Recognition of a Bacillus SpoVG family protein by a minibinder

The target was a SpoVG family protein from Bacillus, possibly a single domain of it. Its site spanned strands, loops and short helical stretches, mixing aromatic and aliphatic side chains with polar ones.

Target sequence: MEIKVNEQAQKFHLATNQGNWQPMIGHAIQIDEFTLCACPMFDTVFGTVLNISEVTTGHRVLLPIPVVGDAYEKTSTAAGTVAFLRTEVAEEIKRVINKVGKQKIIEQIEKSKKYNAEHLPEMPPIEDVDRDWMSDETADATH

Starting binder, 94 residues: MIKIYKLYLPKPEFEYFVLALKENLGVTKPKLIEDTDDAKIYELISKKTGNIHIISKLKKEPEELSEEEKEEIYKTNYENGKEIAKEIEEVLSQ

Predicted structure:
């Protein structure tokens, strides 16, 4: 499987069970025909996680990855985050795709699109994130 | 009631989580309130709820943290991250 991680952070949208979209900040991951996103998020069960979702539906494709231990250490730099996405996260996604099968995942995406069309408003556009919003205080902080 | 949430974040995660707070809660730009040997401490105020977020941008790299320091960070972020997630869900439900 061919994997490509977009290093430009973007705003994505997670489908909620409340009939709305929750914005998420993260990185697009292209795996063959699938477009996924990895977004650090606050989570009601695990506190702080890395969320892995399918971009067109806002549906999670993995269990959330708690940001602890190895995940915390490897995501402590921008380069490390991208490398973690290209390696450990990508291998987990490949394993799920191989176990479930591409056709079943496509069927779940189509089912989710139909559900979203009935229960959610139109998804807002995916936009590149402007990190300069924080530049007055945090851009001066060394990396 | 105005609630106060605390997080301890390494440098790059600080940006991701602060941007998430901006998009979900409309927080103010981070205001530096304290600069210690171990962290820069910032205040962000949610425009949607009035709640206060105190975020420590850690100066130590993860490899420099003791196991006790890591455990405290993980526990704090676990407990307060859950409360922030609930705040976001409350805003979304309105």
């Amino acid at each position: 499987m061919e994997i490509k991680v977009n290093e430009q952070a973007q705003k994505f949208h997670l489908a909620t069970n409340q009939g709305n979209w929750q914005p998420m900040i993260g990185h697009a991951i292209q795996i063959d025909e699938f477009t996924l996103c990895a977004c650090p998020m606050f989570d009601t069960v695990f506190g702080t996680v890395l969320n892995i979702s399918e971009v067109t539906t806002g549906h999670r494709v993995l269990l959330p990855i708690p940001v602890v231990g190895d995940a915390y250490e490897k995501t402590s730099t921008a380069a490390g985050t991208v490398a973690f996405l290209r390696t450990e996260v990508a291998e987990e996604i490949k394993r799920v795709i191989n176990k479930v099968g591409k056709q079943k995942i496509i069927e779940q995406i189509e089912k989710s699109k139909k559900y979203n069309a009935e229960h959610l408003p139109e998804m807002p556009p995916i936009e590149d994130v402007d990190r300069d919003w924080m530049s007055d205080e945090t851009a001066d902080a060394t990396h | 009631m105005i609630k106060i949430y605390k997080l301890y974040l390494p440098k790059p995660e600080f940006e991701y989580f602060v941007l998430a707070l901006k998009e979900n809660l409309g927080v103010t730009k981070p205001k530096l309130i304290e600069d210690t040997d171990d962290a820069k401490i910032y205040e962000l105020i949610s425009k949607k709820t009035g709640n206060i977020h105190i975020i420590s941008k850690l100066k130590k790299e993860p490899e420099e943290l003791s196991e006790e320091e890591k455990e405290e960070i993980y526990k704090t972020n676990y407990e307060n991250g859950k409360e922030i997630a609930k705040e976001i869900e409350e805003v979304l439900s309105q």

The binder's first helix lay against target I25, H27, P40, F42, W133 and M134, and its second ran from target Y72 to the loop following F42. All structures and binding effects described here were computed, not observed. Each mutant was compared with the working design, the best so far.

P30D replaced a binder loop proline that rested on target W133 and M134. The predicted grip on the target loosened sharply, and no reliable binding arrangement emerged. Aspartate probably suited this nonpolar patch poorly, and the loop may also have needed proline's rigidity.

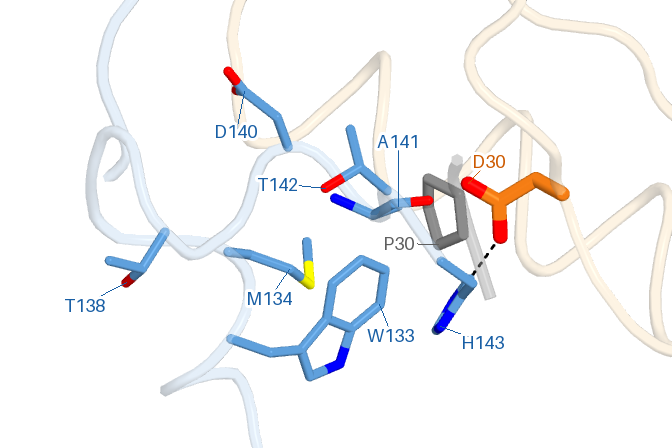
P30D near target W133, M134 and T138, with the old side chain gray, the new one orange and target residues blue. In every panel, a dashed line is a polar contact in that particular model; some don't hold up in repeat predictions, and the text doesn't count them.

E61Q/K70S altered binder E61, which grazed target S76, and K70, which formed a salt bridge with target E73. Predicted binding was essentially unchanged. Q61 still grazed S76, S70 made no lasting contact, and binder Y74 lost its contacts with target G69 and Y72. These interactions were apparently dispensable.

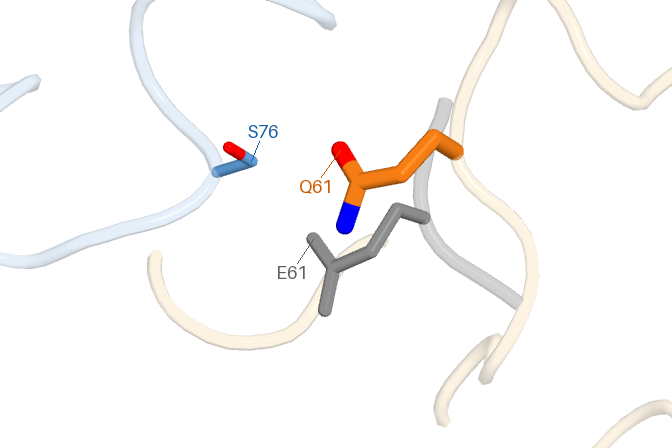
E61Q beside target S76.

E15N changed a first-helix glutamate that paired with target R131 and touched M134. The replacement was predicted to be affinity-neutral. Asparagine kept the M134 contact without the salt bridge, suggesting that the charge pair contributed little.

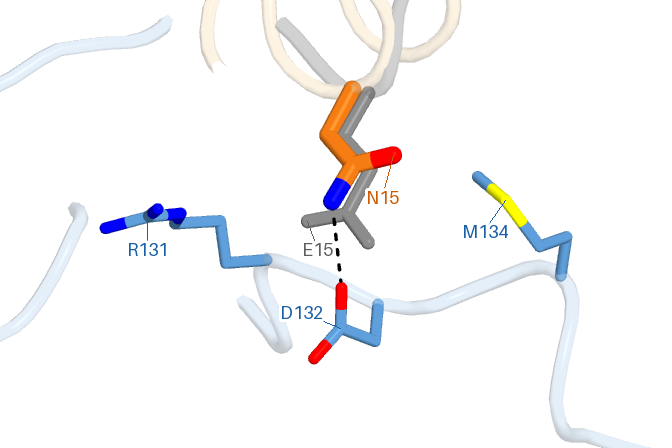
E15N with target R131, D132 and M134.

G81I replaced a second-helix glycine lying just within reach of target F42, D43 and G47. The modelled complex became much less stable. Isoleucine pressed against target F42, G47 and T48, while binder L7, P10 and E13 lost their respective contacts with target F42, Y72 and T75. Its branched bulk probably disturbed a close fit.

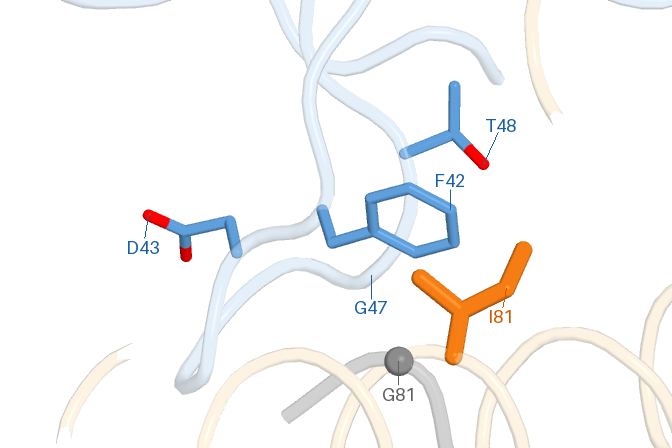
G81I with target F42, D43, G47 and T48.

N24M/K57V changed binder N24, which lay against target P23 and hydrogen-bonded to its backbone, and K57, a strand residue without a persistent target contact. The computed grip neither tightened nor loosened. M24 touched target Q22 and P23, perhaps offsetting the lost hydrogen bond, while V57 made no regular contact.

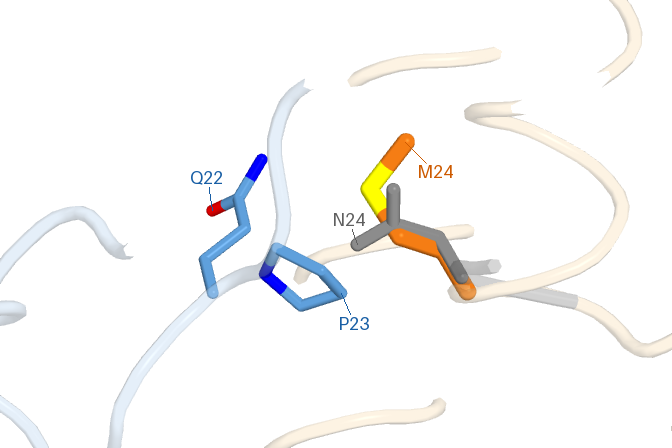
N24M beside target Q22 and P23.

Y16P replaced a first-helix tyrosine that nestled against target H27 and P40 and hydrogen-bonded to H27. Predicted binding fell greatly, and the binder could not be placed with confidence. Proline removed both ring and hydroxyl and may have distorted the helix, so these effects could not be separated.

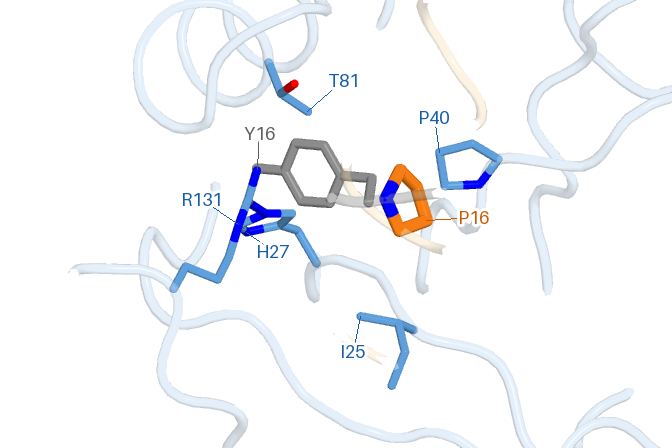
Y16P with target I25, H27 and P40.

K22M changed a first-helix lysine lying along target W133. This was predicted to be strongly affinity-reducing. Methionine still touched W133 and binder Y16 reached target R131, but E15 lost its salt bridge and Y74 its hydrogen bond to target G69. Both losses had been tolerated earlier, so the contacts did not explain the result.

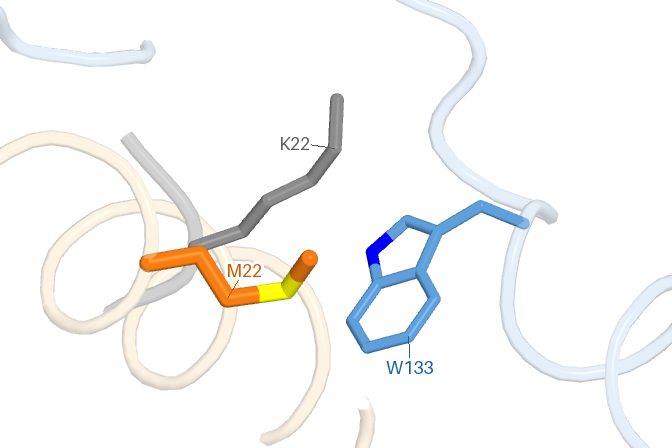
K22M beside target W133.

A85L enlarged a second-helix alanine that sat against target F42, D43 and T44. The complex was computed to be less stable. Leucine met the same residues, and binder I88 gained contacts with target Q22 and F42. Despite these additions, the larger side chain probably fitted less comfortably beside the loop.

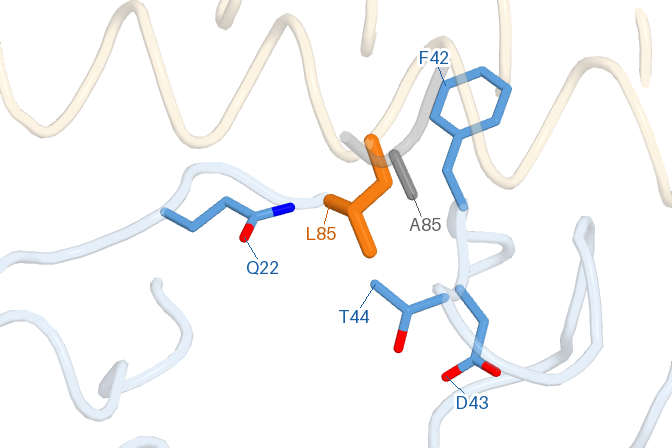
A85L with target Q22, F42, D43 and T44.

Y42K replaced a binder strand tyrosine that had no consistent target contact. The modelled grip weakened greatly, leaving no dependable docking arrangement. Lost contacts offered no explanation, but the aromatic ring may have supported the binder's own fold.

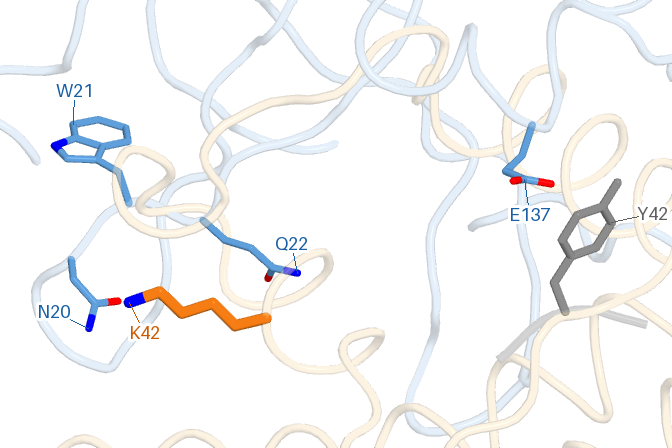
Y42K laid onto the earlier design's pose, with target N20, W21, Q22 and E137.

G81S/I84V combined replacements in the second helix, where G81 skirted target F42, D43 and G47, and I84 leaned on F42. The pair did essentially nothing to predicted binding. S81 touched target G47 and T48 and hydrogen-bonded to T48, while V84 retained F42. Serine was apparently small enough for a space that had not suited isoleucine.

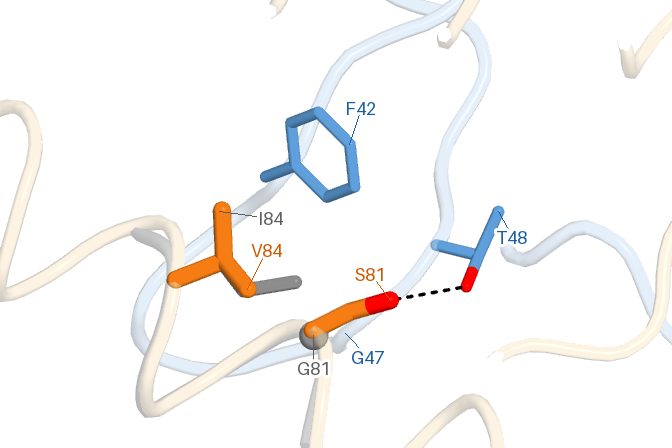
G81S/I84V with target F42, G47 and T48.

K29G removed a binder loop side chain that rested on target W133. The computed affinity stayed about level. That contact disappeared, and binder Y16 gained one with target R131. Unlike neighbouring P30, this lysine seemed to be expendable.

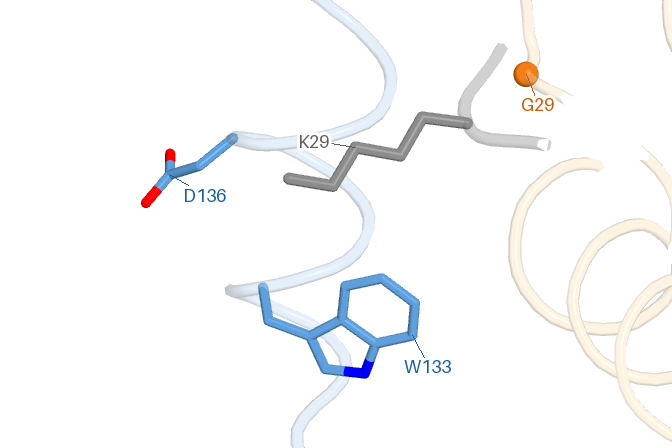
K29G near target W133 and D136.

E89L replaced a second-helix glutamate that only brushed target Q18 and T44. The complex was predicted to be more stable, and this mutant became the working design. Leucine brushed the same residues and target Q22. Such light contacts explained little, though leucine may have favored the helix or removed a charge that was costly to shield from water.

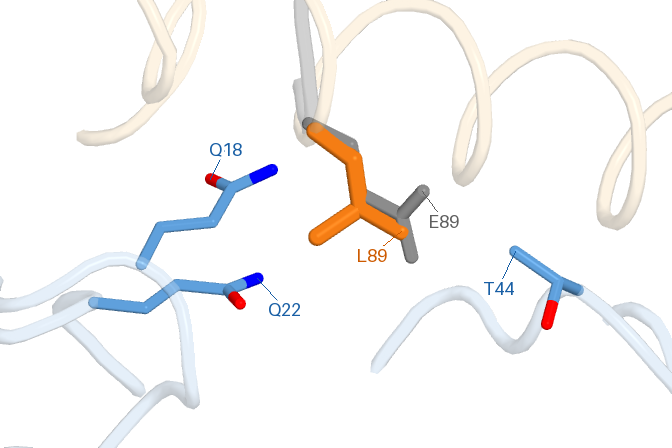
E89L with target Q18, Q22 and T44.

V27K, made on the design now carrying E89L, changed a binder loop valine at the fringe of target W133. The predicted grip loosened. Lysine found no stable partner on the target. The lost contact was marginal, so valine may have mattered more for the loop's shape.

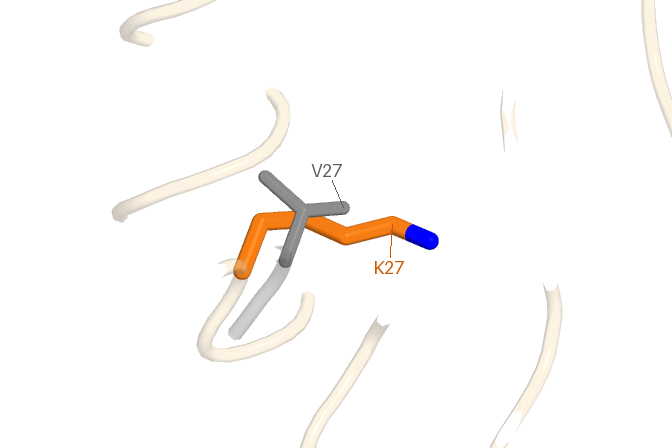
V27K, with no target residue close enough to be drawn.

K29V/G81D changed binder K29, against target W133, and G81, close to target F42, D43, G47 and T48. Modelled binding dropped steeply. Neither new residue held a contact, the binder shifted, and its L7, P10 and P12 lost target F42, S76 and T77, respectively. Since position 29 had tolerated glycine, a charge in the confined space near target D43 was the likelier cause, though it was not tested alone.

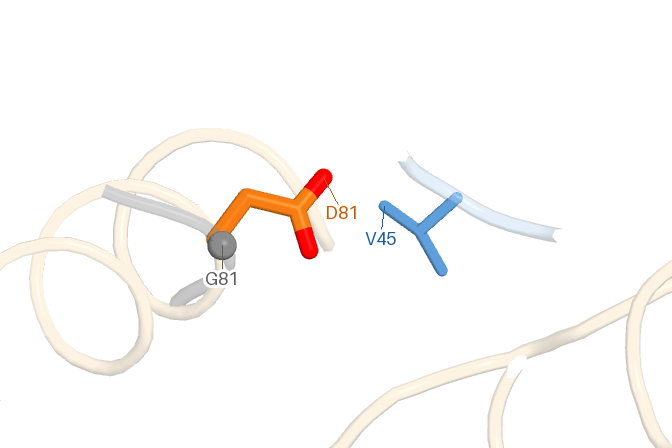
G81D near target V45, with the old binder laid onto the new pose.

E13D/Y42F changed first-helix E13, which hydrogen-bonded to target T75, and binder Y42, which in the working design touched target T138. The combination was computed to be affinity-neutral. Both interactions survived. Alongside Y42K, this suggested that the ring at binder position 42 mattered more than its hydroxyl.

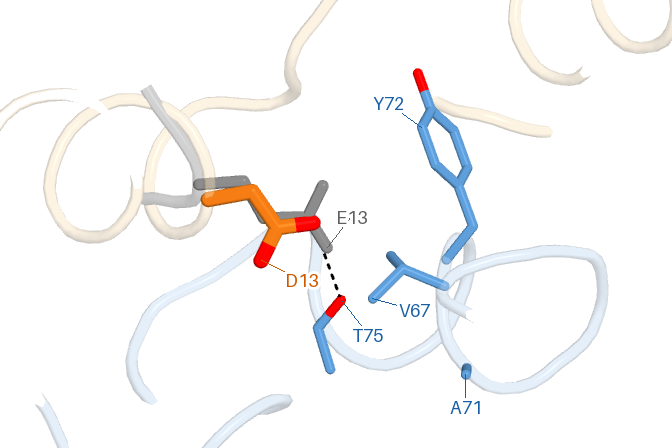
E13D with target V67, A71, Y72 and T75.

E13L/L92N again changed the binder's hydrogen-bond partner for target T75, together with second-helix L92, which lay against target Q22 and made a backbone hydrogen bond to N20. The modelled complex grew more stable, and both replacements joined E89L in the working design. L13 settled against T75, while N92 only skimmed target Q18, N20 and Q22. Binder Y16, L19 and N77 gained contacts with target I25, W133 and T48, respectively. Nonpolar packing at T75 may have helped seat the first helix, but neither replacement could be credited separately.

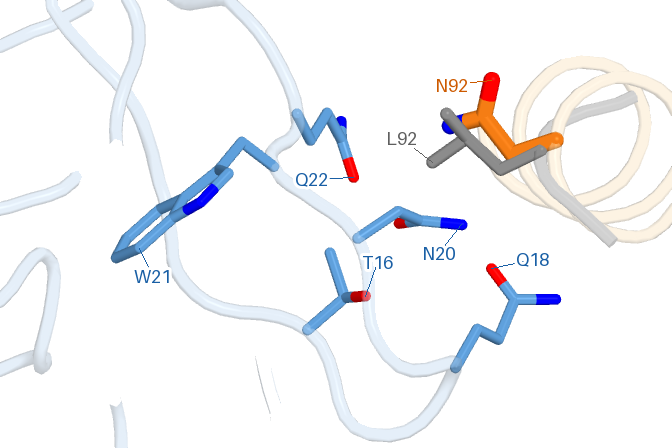
L92N with target Q18, N20 and Q22.

E15I/K22N changed binder E15, which paired with target R131 and touched M134, and K22, which lay along W133. The expected grip was about the same. I15 contacted R131 and M134, N22 kept W133, binder Y16 reached R131, and L89 lost a backbone hydrogen bond to target Q18. The salt bridge again seemed optional. Lysine was not indispensable at position 22 in this pairing, leaving the K22M result unexplained.

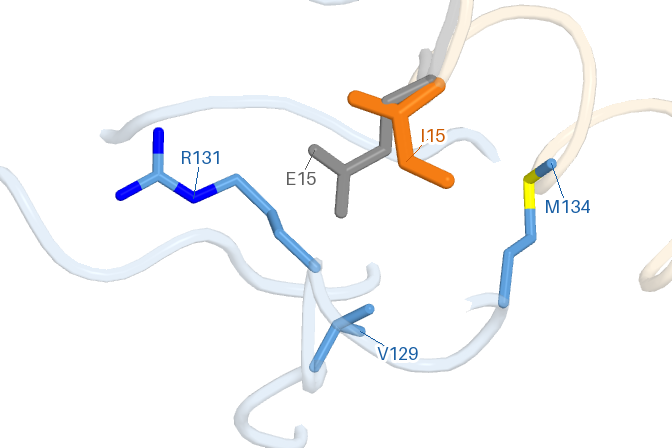
E15I with target V129, R131 and M134.

The best design overall carried E13L/E89L/L92N. It was predicted to bind far better than the starting binder, and its interface was modelled with confidence.

Final sequence: MIKIYKLYLPKPLFEYFVLALKENLGVTKPKLIEDTDDAKIYELISKKTGNIHIISKLKKEPEELSEEEKEEIYKTNYENGKEIAKEILEVNSQ

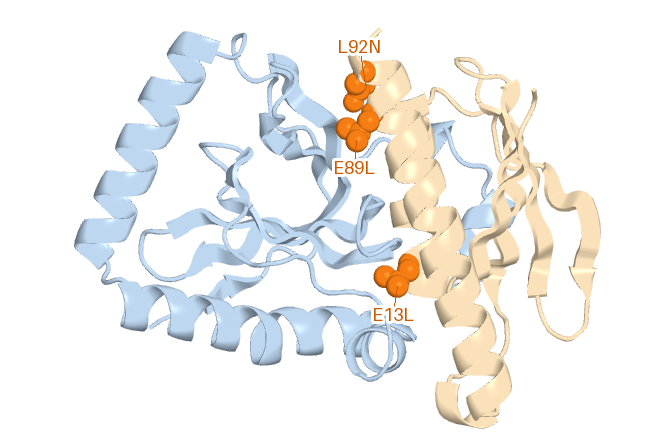
The final complex, with the target pale blue, the binder pale orange and side chains differing from the start as orange spheres.

The predictions favored a largely nonpolar interface. Binder Y16 supplied a ring and a hydrogen bond at target H27, and P30 rested on W133. Binder L7, F17 and L21 gathered around target F42, while V18 and L19 met W133, although these five were never varied. The models preferred glycine or serine at binder position 81, alanine at 85, valine at 27 and an aromatic ring at 42. They also favored leucine at 89, and leucine at 13 together with asparagine at 92. The salt bridges to target R131 and E73 appeared optional. The changes they disfavored were bulk against the loop following target F42, proline at binder position 16, methionine at 22, and charged residues at 27, 30, 42 and probably 81.